# Mutating a minibinder against a Paramecium SKP1 protein

The target is the SKP1 component dimerisation domain-containing protein from Paramecium.

Target sequence: MMINTQDDKQITIPVPILQKFSKTYSQIQENSRNKTILNLKVESVIVNKVIEFLQKLLSSDISVIPKPVPNGKIETYLNETECNFLRSITPIERQFILKFADDLGFEHLSNLMLASFACEFVGCTTQEFLKKCNIINVEYTLELEKDIQKQYDTIIKRN

Starting binder: MTKEEKKEVFKKAKRYYQQLKEYFPEELPPDEAVSTLSYISEALRDDIKKLTPEDKEELIKFLEE

Co-folded model of the target and the binder:
């Protein structure tokens, strides 16, 4: 399966990754599987980070993430590969990885992104939850606006 | 925003809301979930920003269903 990225890169996702991690891979028509090219609104850096992570995870048992999460220390539920991956991504990248995982049916990856998010709010009262959401949304909006502008400027220069 | 685009935003938001509820140890009230959903999904945040206050109230009711 090949992906055309938003930055005009063509990336092939290895079949073993799709077989192990994609919930929807078997639901794609067989003739489409062999010749499928997906045009996704995702940067190649995100796709490559995900492929690298899932490649390492092929030889490992995936962690069972508790539902709900019992405490805010997500690393206590994860194997070392999963912990290293979470340390390697920014909050902005997490948003794009979640979207990419949803698009490809990478259920464990989606769960990992959502559990990471939930762990940030463990133990909050309703009022603390609201305050944290408002503060984080403001902080992320400011950082995201800066990063989007940098990415936009880079794309404009290439074109 | 078209009526069809709004329906798709609501459907996507409800799917993520239901997934998030499974991971939170406490109830996730729908009005707090709208802020949370804006935080976790780049595409959903932009779509939610385009909603009118009336549409956001309608979304909260839709999430309660």
């Amino acid at each position: 399966m090949m992906i055309n990225t938003q930055d005009d890169k063509q990336i092939t996702i290895p079949v073993p990754i799709l077989q192990k991690f994609s919930k929807t891979y078997s639901q794609i028509q067989e003739n489409s599987r062999n010749k499928t090219i997906l045009n996704l609104k995702v940067e190649s850096v995100i796709v490559n980070k995900v492929i690298e992570f899932l490649q390492k995870l092929l030889s490992s048992d995936i962690s069972v993430i508790p539902k709900p999460v019992p405490n805010g220390k997500i690393e206590t539920y994860l194997n070392e590969t999963e912990c290293n991956f979470l340390r390697s991504i920014t909050p902005i990248e997490r948003q794009f990885i979640l979207k990419f995982a949803d698009d490809l049916g990478f259920e464990h990856l989606s769960n990992l992104m959502l559990a990471s998010f939930a762990c940030e709010f463990v133990g909050c009262t309703t009022q603390e939850f609201l305050k944290k959401c408002n503060i984080i949304n403001v902080e992320y909006t400011l950082e995201l606006e800066k990063d989007i502008q940098k990415q936009y400027d880079t794309i404009i220069k290439r074109n | 925003m078209t009526k069809e685009e709004k329906k798709e935003v609501f459907k996507k938001a409800k799917r993520y809301y239901q997934q998030l509820k499974e991971y939170f140890p406490e109830e996730l009230p729908p009005d707090e979930a709208v802020s949370t959903l804006s935080y976790i999904s780049e595409a959903l945040r932009d779509d939610i920003k385009k909603l009118t206050p009336e549409d956001k109230e309608e979304l909260i009711k839709f999430l309660e269903e």

Every structure and outcome here is a prediction, and none rests on a binding measurement.

## 1. S38M

Q: Binder S38, in helix 2, only grazes target N137. What does a long, nonpolar methionine do here?

A: S38M is computed to be neutral, so the starting binder remains the working design. M38 brushes target Q95 instead, apparently trading one marginal contact for another.

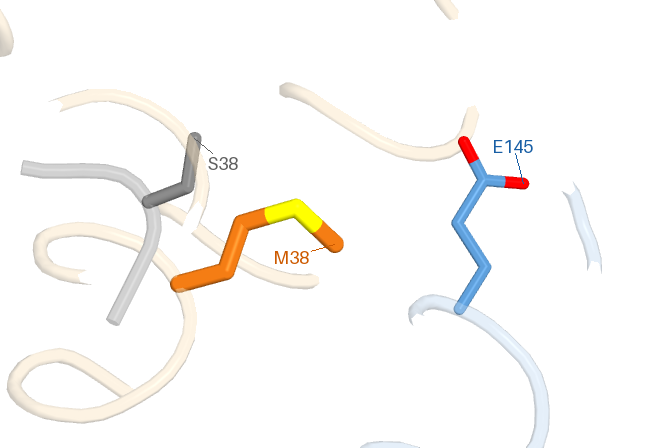
S38M near target E145, with the old side chain gray, the new one orange and target residues blue, as in all the close-ups. These views use one predicted model apiece and draw its polar contacts as dashes; the text follows the consensus of the predictions, so the two can differ.

## 2. P53K

Q: Binder P53, in helix 4, has no lasting contact with the target. Does a lysine matter?

A: The computed effect is negligible, and P53 stays. K53 also makes no stable contact, so the position probably lies outside the interface.

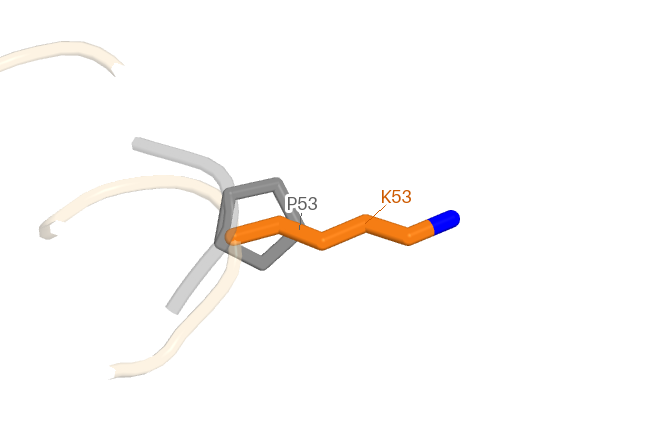
P53K, with no target residue near enough to draw.

## 3. S35Q

Q: Binder S35, in helix 2, lightly touches target C133. What follows from a longer polar side chain?

A: S35Q makes no appreciable computed difference and is set aside. Q35 only skims target L130, while binder Y39 loses its hydrogen bonds to target R94 and E120. Those bonds may count for little.

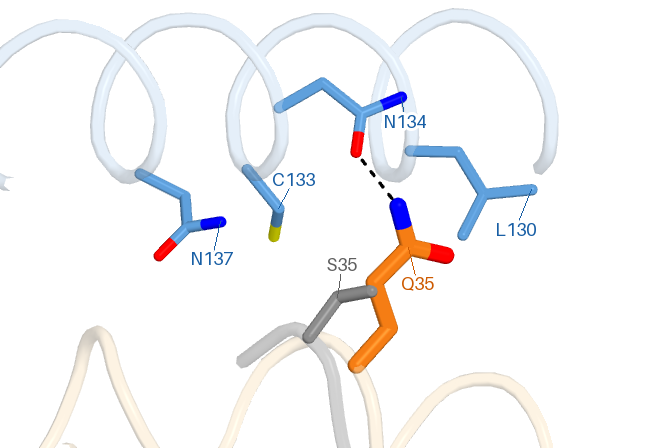
S35Q with target L130, C133, N134 and N137.

## 4. E42R

Q: Binder E42, in helix 3, rests against target F96. What if its charge is reversed?

A: The reversal is computed to be neutral and is not kept. R42 retains F96 and adds packing and a hydrogen bond with target Y140, while binder R45 loses its hydrogen bond to target Q95. Gain and loss may cancel.

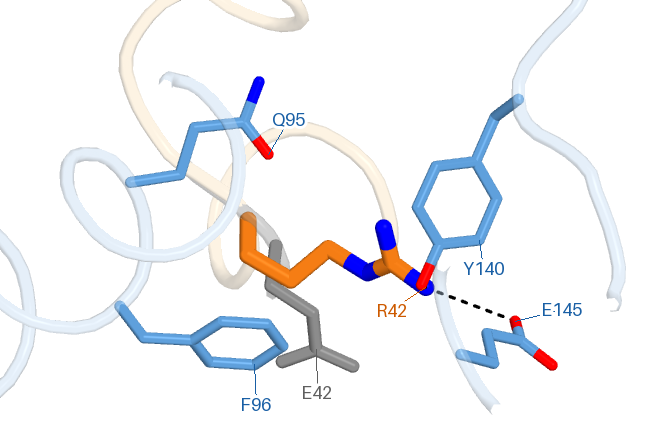
E42R with target Q95, F96, Y140 and E145.

## 5. E42D

Q: Suppose the same glutamate, lying on target F96, is shortened but keeps its charge. What then?

A: The computed standing is about the same, and E42 remains. Aspartate still reaches F96, suggesting that this contact depends little on charge or length.

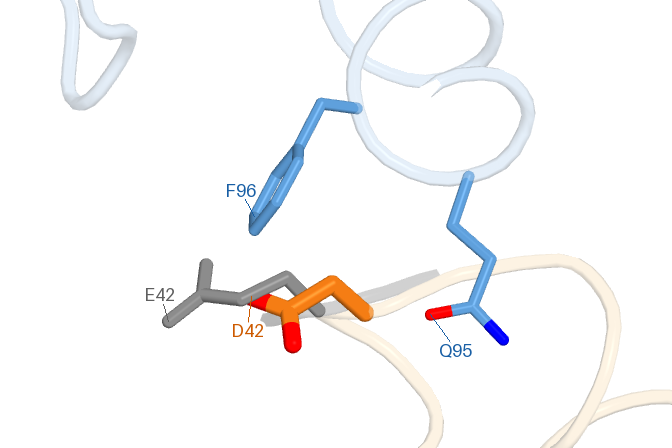
E42D with target Q95 and F96.

## 6. R15Y+L20N+L28M+E42R

Q: In binder helix 1, R15 forms a salt bridge with target D102, and L20 lies against target L114 and F117. Binder loop residue L28 grazes target F129, and E42 meets target F96. How does changing all four fare?

A: The combination is computed to be unfavorable and is dropped. The variant cannot be placed reliably on the target, so its contacts are unknown. Losing a salt bridge and putting polar asparagine on a hydrophobic surface are plausible causes, but neither is tested alone.

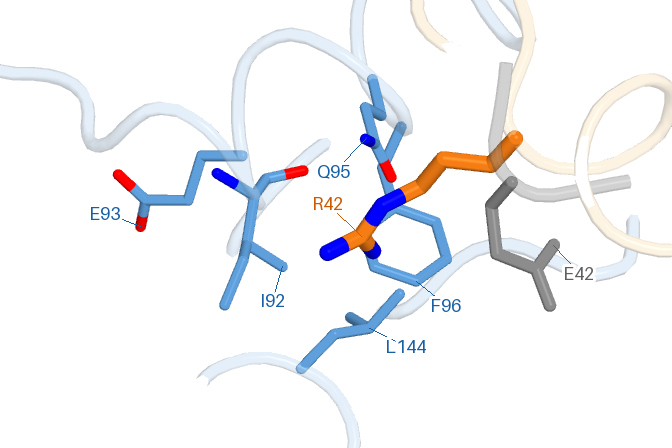
E42R near target I92, E93, Q95, F96 and L144, with the variant overlaid on the earlier design's pose.

## 7. I40Y

Q: Binder I40, in helix 2, sits against target L98 and F117. What does an aromatic ring do there?

A: I40Y is computed to be unfavorable, and isoleucine stays. No trustworthy binding pose emerges. Tyrosine may be too bulky for this hydrophobic spot, or its hydroxyl may lack a partner.

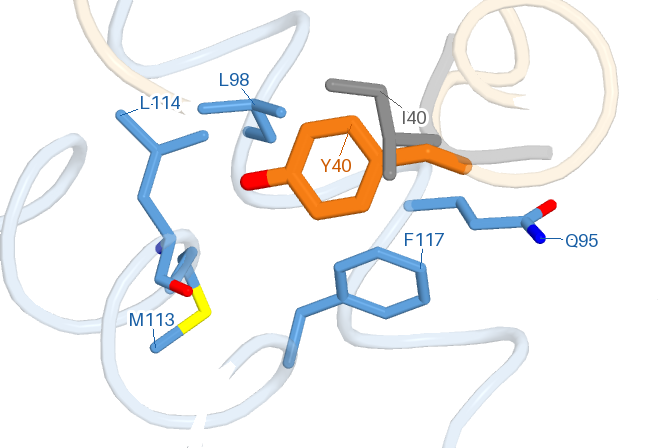
I40Y with target Q95, L98, M113, L114 and F117.

## 8. Y23F+P25D+E26Q+R45W

Q: Binder Y23, ending helix 1, nestles among target I65, K67, N111, L114 and A115, and hydrogen-bonds to N111 and, backbone to backbone, to V69. In the following binder loop, P25 contacts target V122 and E26 brushes target C124. Binder R45, in helix 3, hydrogen-bonds to target Q95. What do these four mutations do together?

A: They are computed to be neutral overall, and none is carried forward. F23 keeps the packing and the backbone bond but loses the hydrogen bond to N111. D25 lies against target P68, Q26 still brushes C124, and W45 finds no stable partner. Binder Y39 also loses its bond to target E120. The lost hydrogen bonds look dispensable, though opposing effects could be hidden in the group.

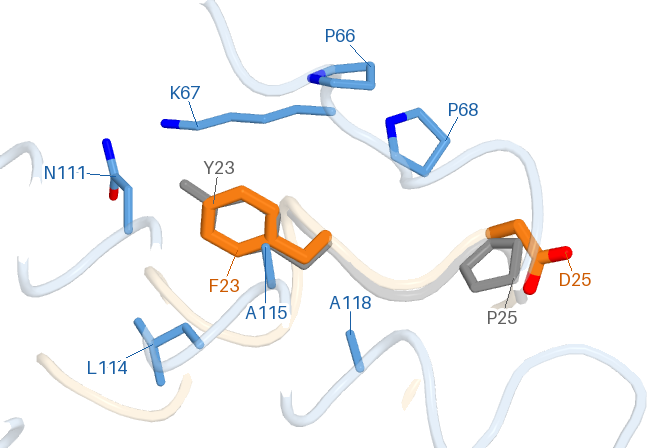
Y23F and P25D with target P66, K67, P68, N111, L114, A115 and A118.

## 9. Y23F+D31E+S35I+A43E

Q: Binder Y23 occupies the site around target L114 and A115, and S35 grazes target C133. Binder D31, in helix 2, and A43, in helix 3, have no persistent target contacts. How does this set compare?

A: It is computed to be favorable, and all four mutations enter the working design. F23 gives up the hydrogen bond to target N111 but adds packing with target V69. I35 settles against target L130, E43 forms a salt bridge with target K99, and E31 stays clear. Binder Y39 loses its bond to target R94. Added hydrophobic contact and the new charge pair probably outweigh the losses, but no single mutation can take the credit.

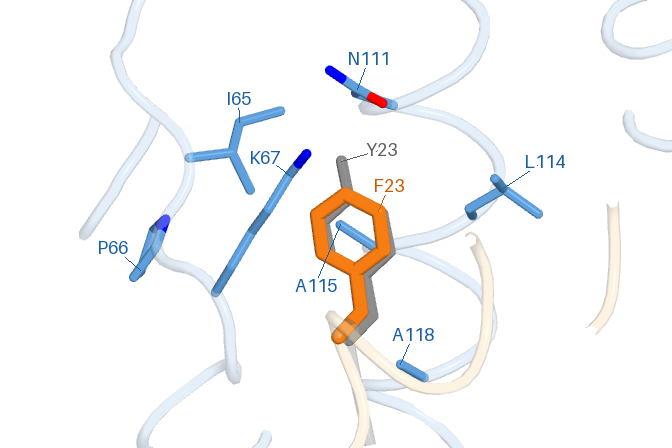
Y23F with target I65, P66, K67, N111, L114, A115 and A118.

## 10. R15H

Q: Binder R15 pairs with the negative charge of target D102. What happens with histidine?

A: The swap is computed to be neutral, and R15 is retained. H15 hydrogen-bonds to D102, which may stand in for the salt bridge. Packing also lapses between binder E22 and target K67, and between binder F23 and target I65.

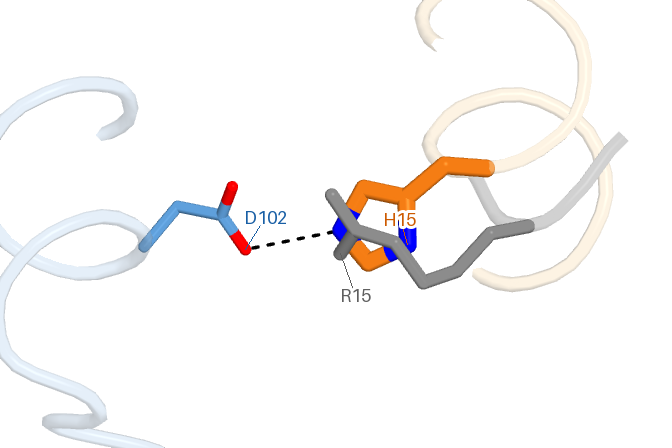
R15H with target D102.

## 11. R15A+Q19H+E22A+E43T

Q: Binder R15, E22 and E43 form salt bridges with target D102, K67 and K99, respectively. Binder Q19, in helix 1, leans on target L114. What is the net effect of replacing them?

A: The result is computed to be unfavorable, so the working design stands. H19 keeps L114 and gains a hydrogen bond to target N111. However, A15 loses contact, A22 merely skims target K67 and P68, and T43 hardly reaches K99. Binder L20 also leaves L114. Removing the salt bridges is the likeliest cost, though their separate shares are unknown.

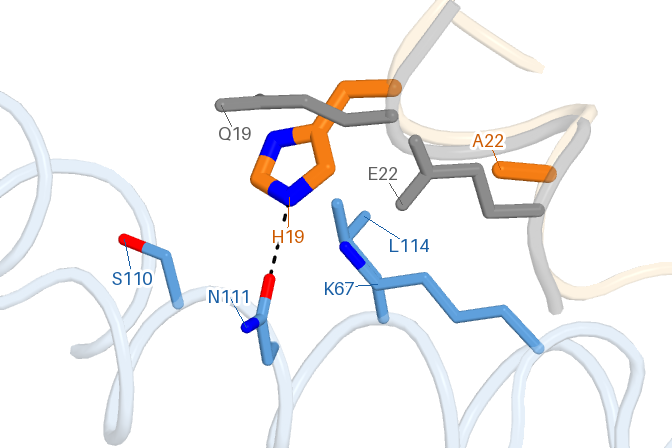
Q19H and E22A with target K67, S110, N111 and L114.

## 12. R45P

Q: In the working design, binder R45 makes only slight contact with target Q95. What does proline do at this helix 3 position?

A: Proline is computed to be unfavorable and is rejected. P45 has no stable target contact, and binder L20 slips off target L114. Tryptophan also lost contact here, yet within a neutral variant, so the likelier cause is the backbone: proline lacks an amide hydrogen and can distort a helix.

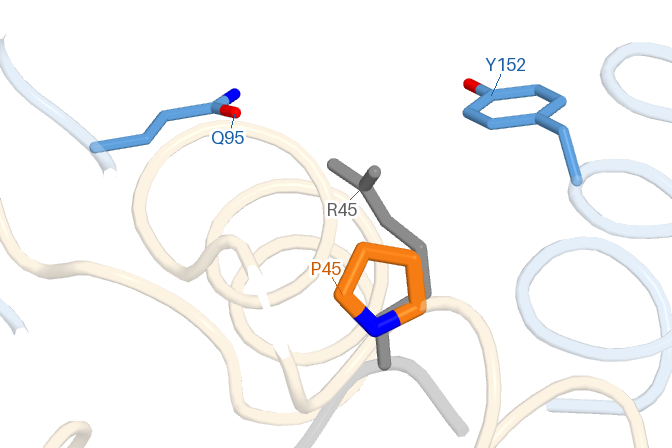
R45P with target Q95 and Y152.

## 13. S38D

Q: Binder S38 now has no regular partner on the target. Does an acidic residue change things?

A: No real change is computed, and serine stays. D38 makes hydrogen bonds involving backbone atoms with target Q95 and N137, but binder L20 and E22 lose their packing with target L114 and K67, respectively. The new bonds may only offset those losses.

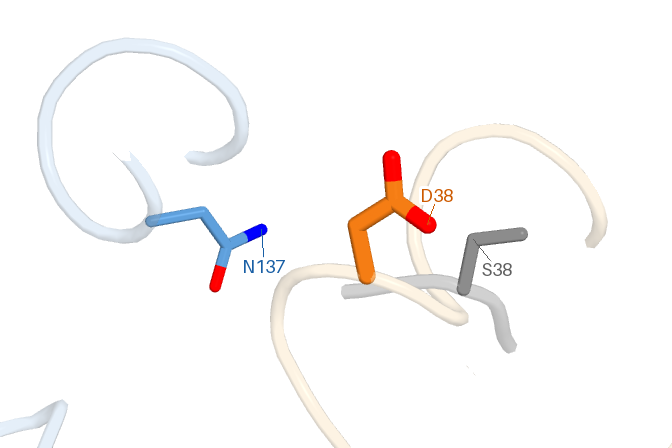
S38D with target N137.

## 14. L20M

Q: Binder L20 lies against target L114. How does the more flexible methionine compare?

A: L20M is computed to be neutral and is not adopted. M20 touches L114 only lightly, so a close fit between these residues seems inessential.

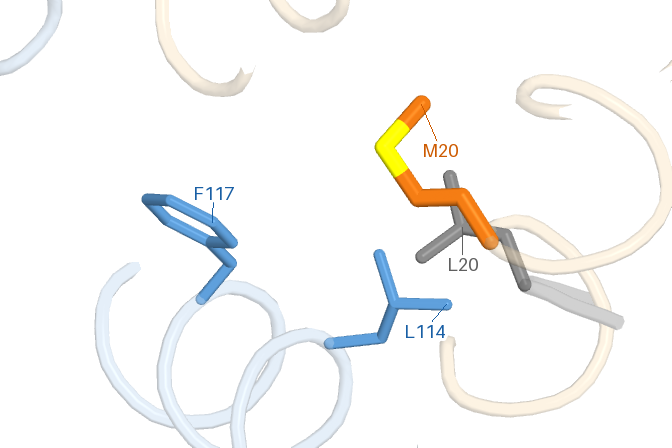
L20M with target L114 and F117.

## 15. F24V

Q: Binder F24, in the loop after helix 1, presses against target A118 and F121. What happens when the ring gives way to a small, branched side chain?

A: F24V is computed to be favorable and joins the working design. V24 keeps A118 and lets go of F121. Next door, binder P25 gains contact with target P68, and binder E26 hydrogen-bonds to the backbone of target G123. Less bulk probably lets the whole loop settle better.

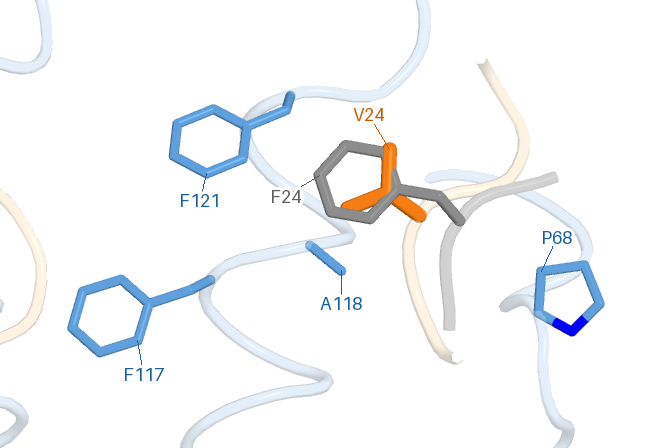
F24V with target P68, F117, A118 and F121.

## 16. F23L

Q: Binder F23 is surrounded by target I65, K67, V69, N111, L114 and A115. What does leucine do in its place?

A: The computed effect is unfavorable, and F23 stays. L23 keeps K67, L114, A115 and the backbone bond to V69, but no longer packs with I65, V69 or N111. Although binder E26 gains contact with target V122, leucine seems too small for a site that either aromatic residue fills.

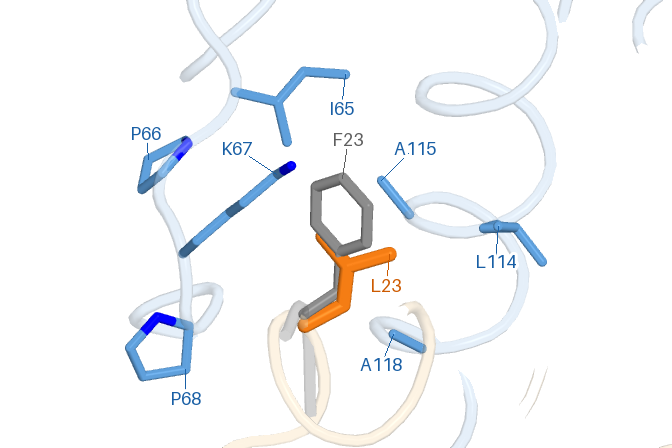
F23L with target I65, P66, K67, P68, L114, A115 and A118.

## 17. Y16N

Q: Binder Y16, in helix 1, covers target L98 and hydrogen-bonds to target D102. How does asparagine fare?

A: Y16N is computed to be unfavorable and is discarded. N16 leaves L98 and only just reaches D102. Tyrosine likely suits this mixed surface by offering a ring to the leucine and a hydroxyl to the aspartate.

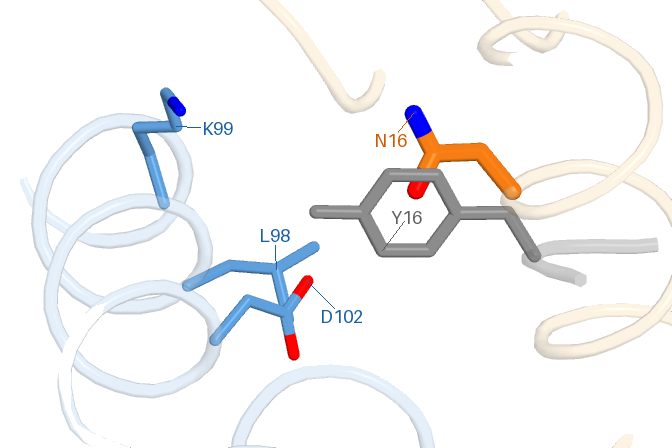
Y16N with target L98, K99 and D102.

## 18. T36Y

Q: Binder T36, in helix 2, contacts target F121 and F129. What follows from a much larger side chain?

A: Tyrosine is computed to be favorable, and the working design takes it up. Y36 keeps both phenylalanines and adds a hydrogen bond to target T126. The binder shifts on the target: its L20 gains F121 and its Y39 gains F129, while its I35 leaves target C133. A ring probably fills this aromatic patch better, with a polar partner conveniently at the edge.

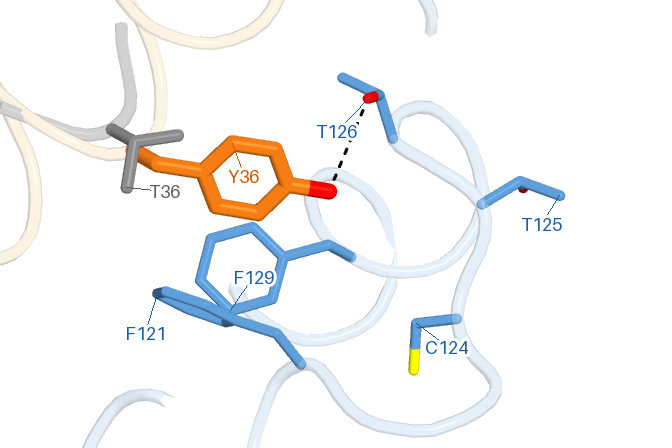
T36Y with target F121, C124, T125, T126 and F129.

## 19. V24F

Q: Binder V24 rests on target A118. With Y36 now present, what does restoring phenylalanine do?

A: The reversion is computed to be unfavorable, so valine remains. F24 regains target F121, and binder E22 packs with target K67 again. But binder L20 loses F121, and binder E26 loses its bond to the backbone of target G123. That bond comes and goes with valine, supporting the idea that a ring here crowds the loop.

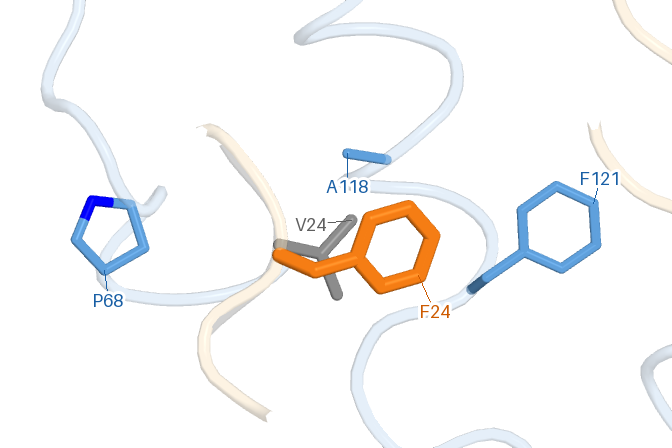
V24F with target P68, A118 and F121.

## The final design

The best design overall is the variant from trial 18, which carries Y23F+F24V+D31E+S35I+T36Y+A43E. It is computed to be far more favorable than the start, and its interface is predicted with confidence.

Final binder: MTKEEKKEVFKKAKRYYQQLKEFVPEELPPEEAVIYLSYISEELRDDIKKLTPEDKEELIKFLEE

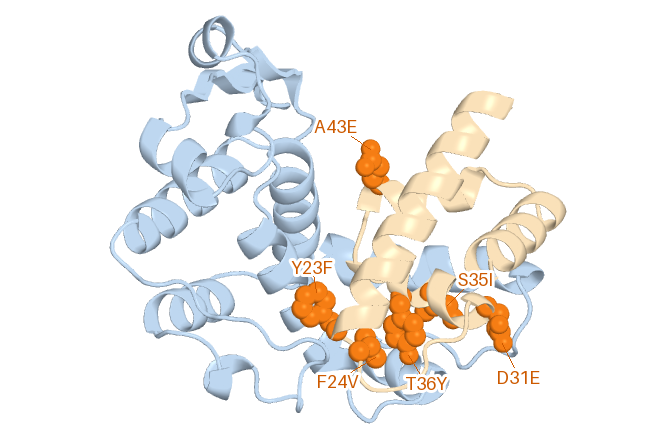
The whole final complex, with the target pale blue, the binder pale orange and side chains that differ from the start as orange spheres.

## What this target wants from a binder

The predictions favor a hydrophobic core with side chains sized to each site. Binder position 23 needs an aromatic ring between the target's I65–V69 loop and its L114 and A115, while position 24 does better with compact valine against target A118. Tyrosine suits position 16, on target L98 and D102, and position 36, on target F121, F129 and T126. Binder I40 fits against target L98, F117 and F121. Binder L20, I35 and Y39 extend the packing, although Y39 is never itself mutated.

Around this core, the predictions favor keeping the salt bridges as a set: binder R15 with target D102, binder E22 with target K67, and binder E43 with target K99. Histidine is tolerated at 15, and binder positions 38, 42 and 53 are indifferent to the single mutations tried.

The predictions argue against shrinking the rings at binder positions 16 and 23, placing phenylalanine at 24 or tyrosine at 40, and putting proline into helix 3 at 45.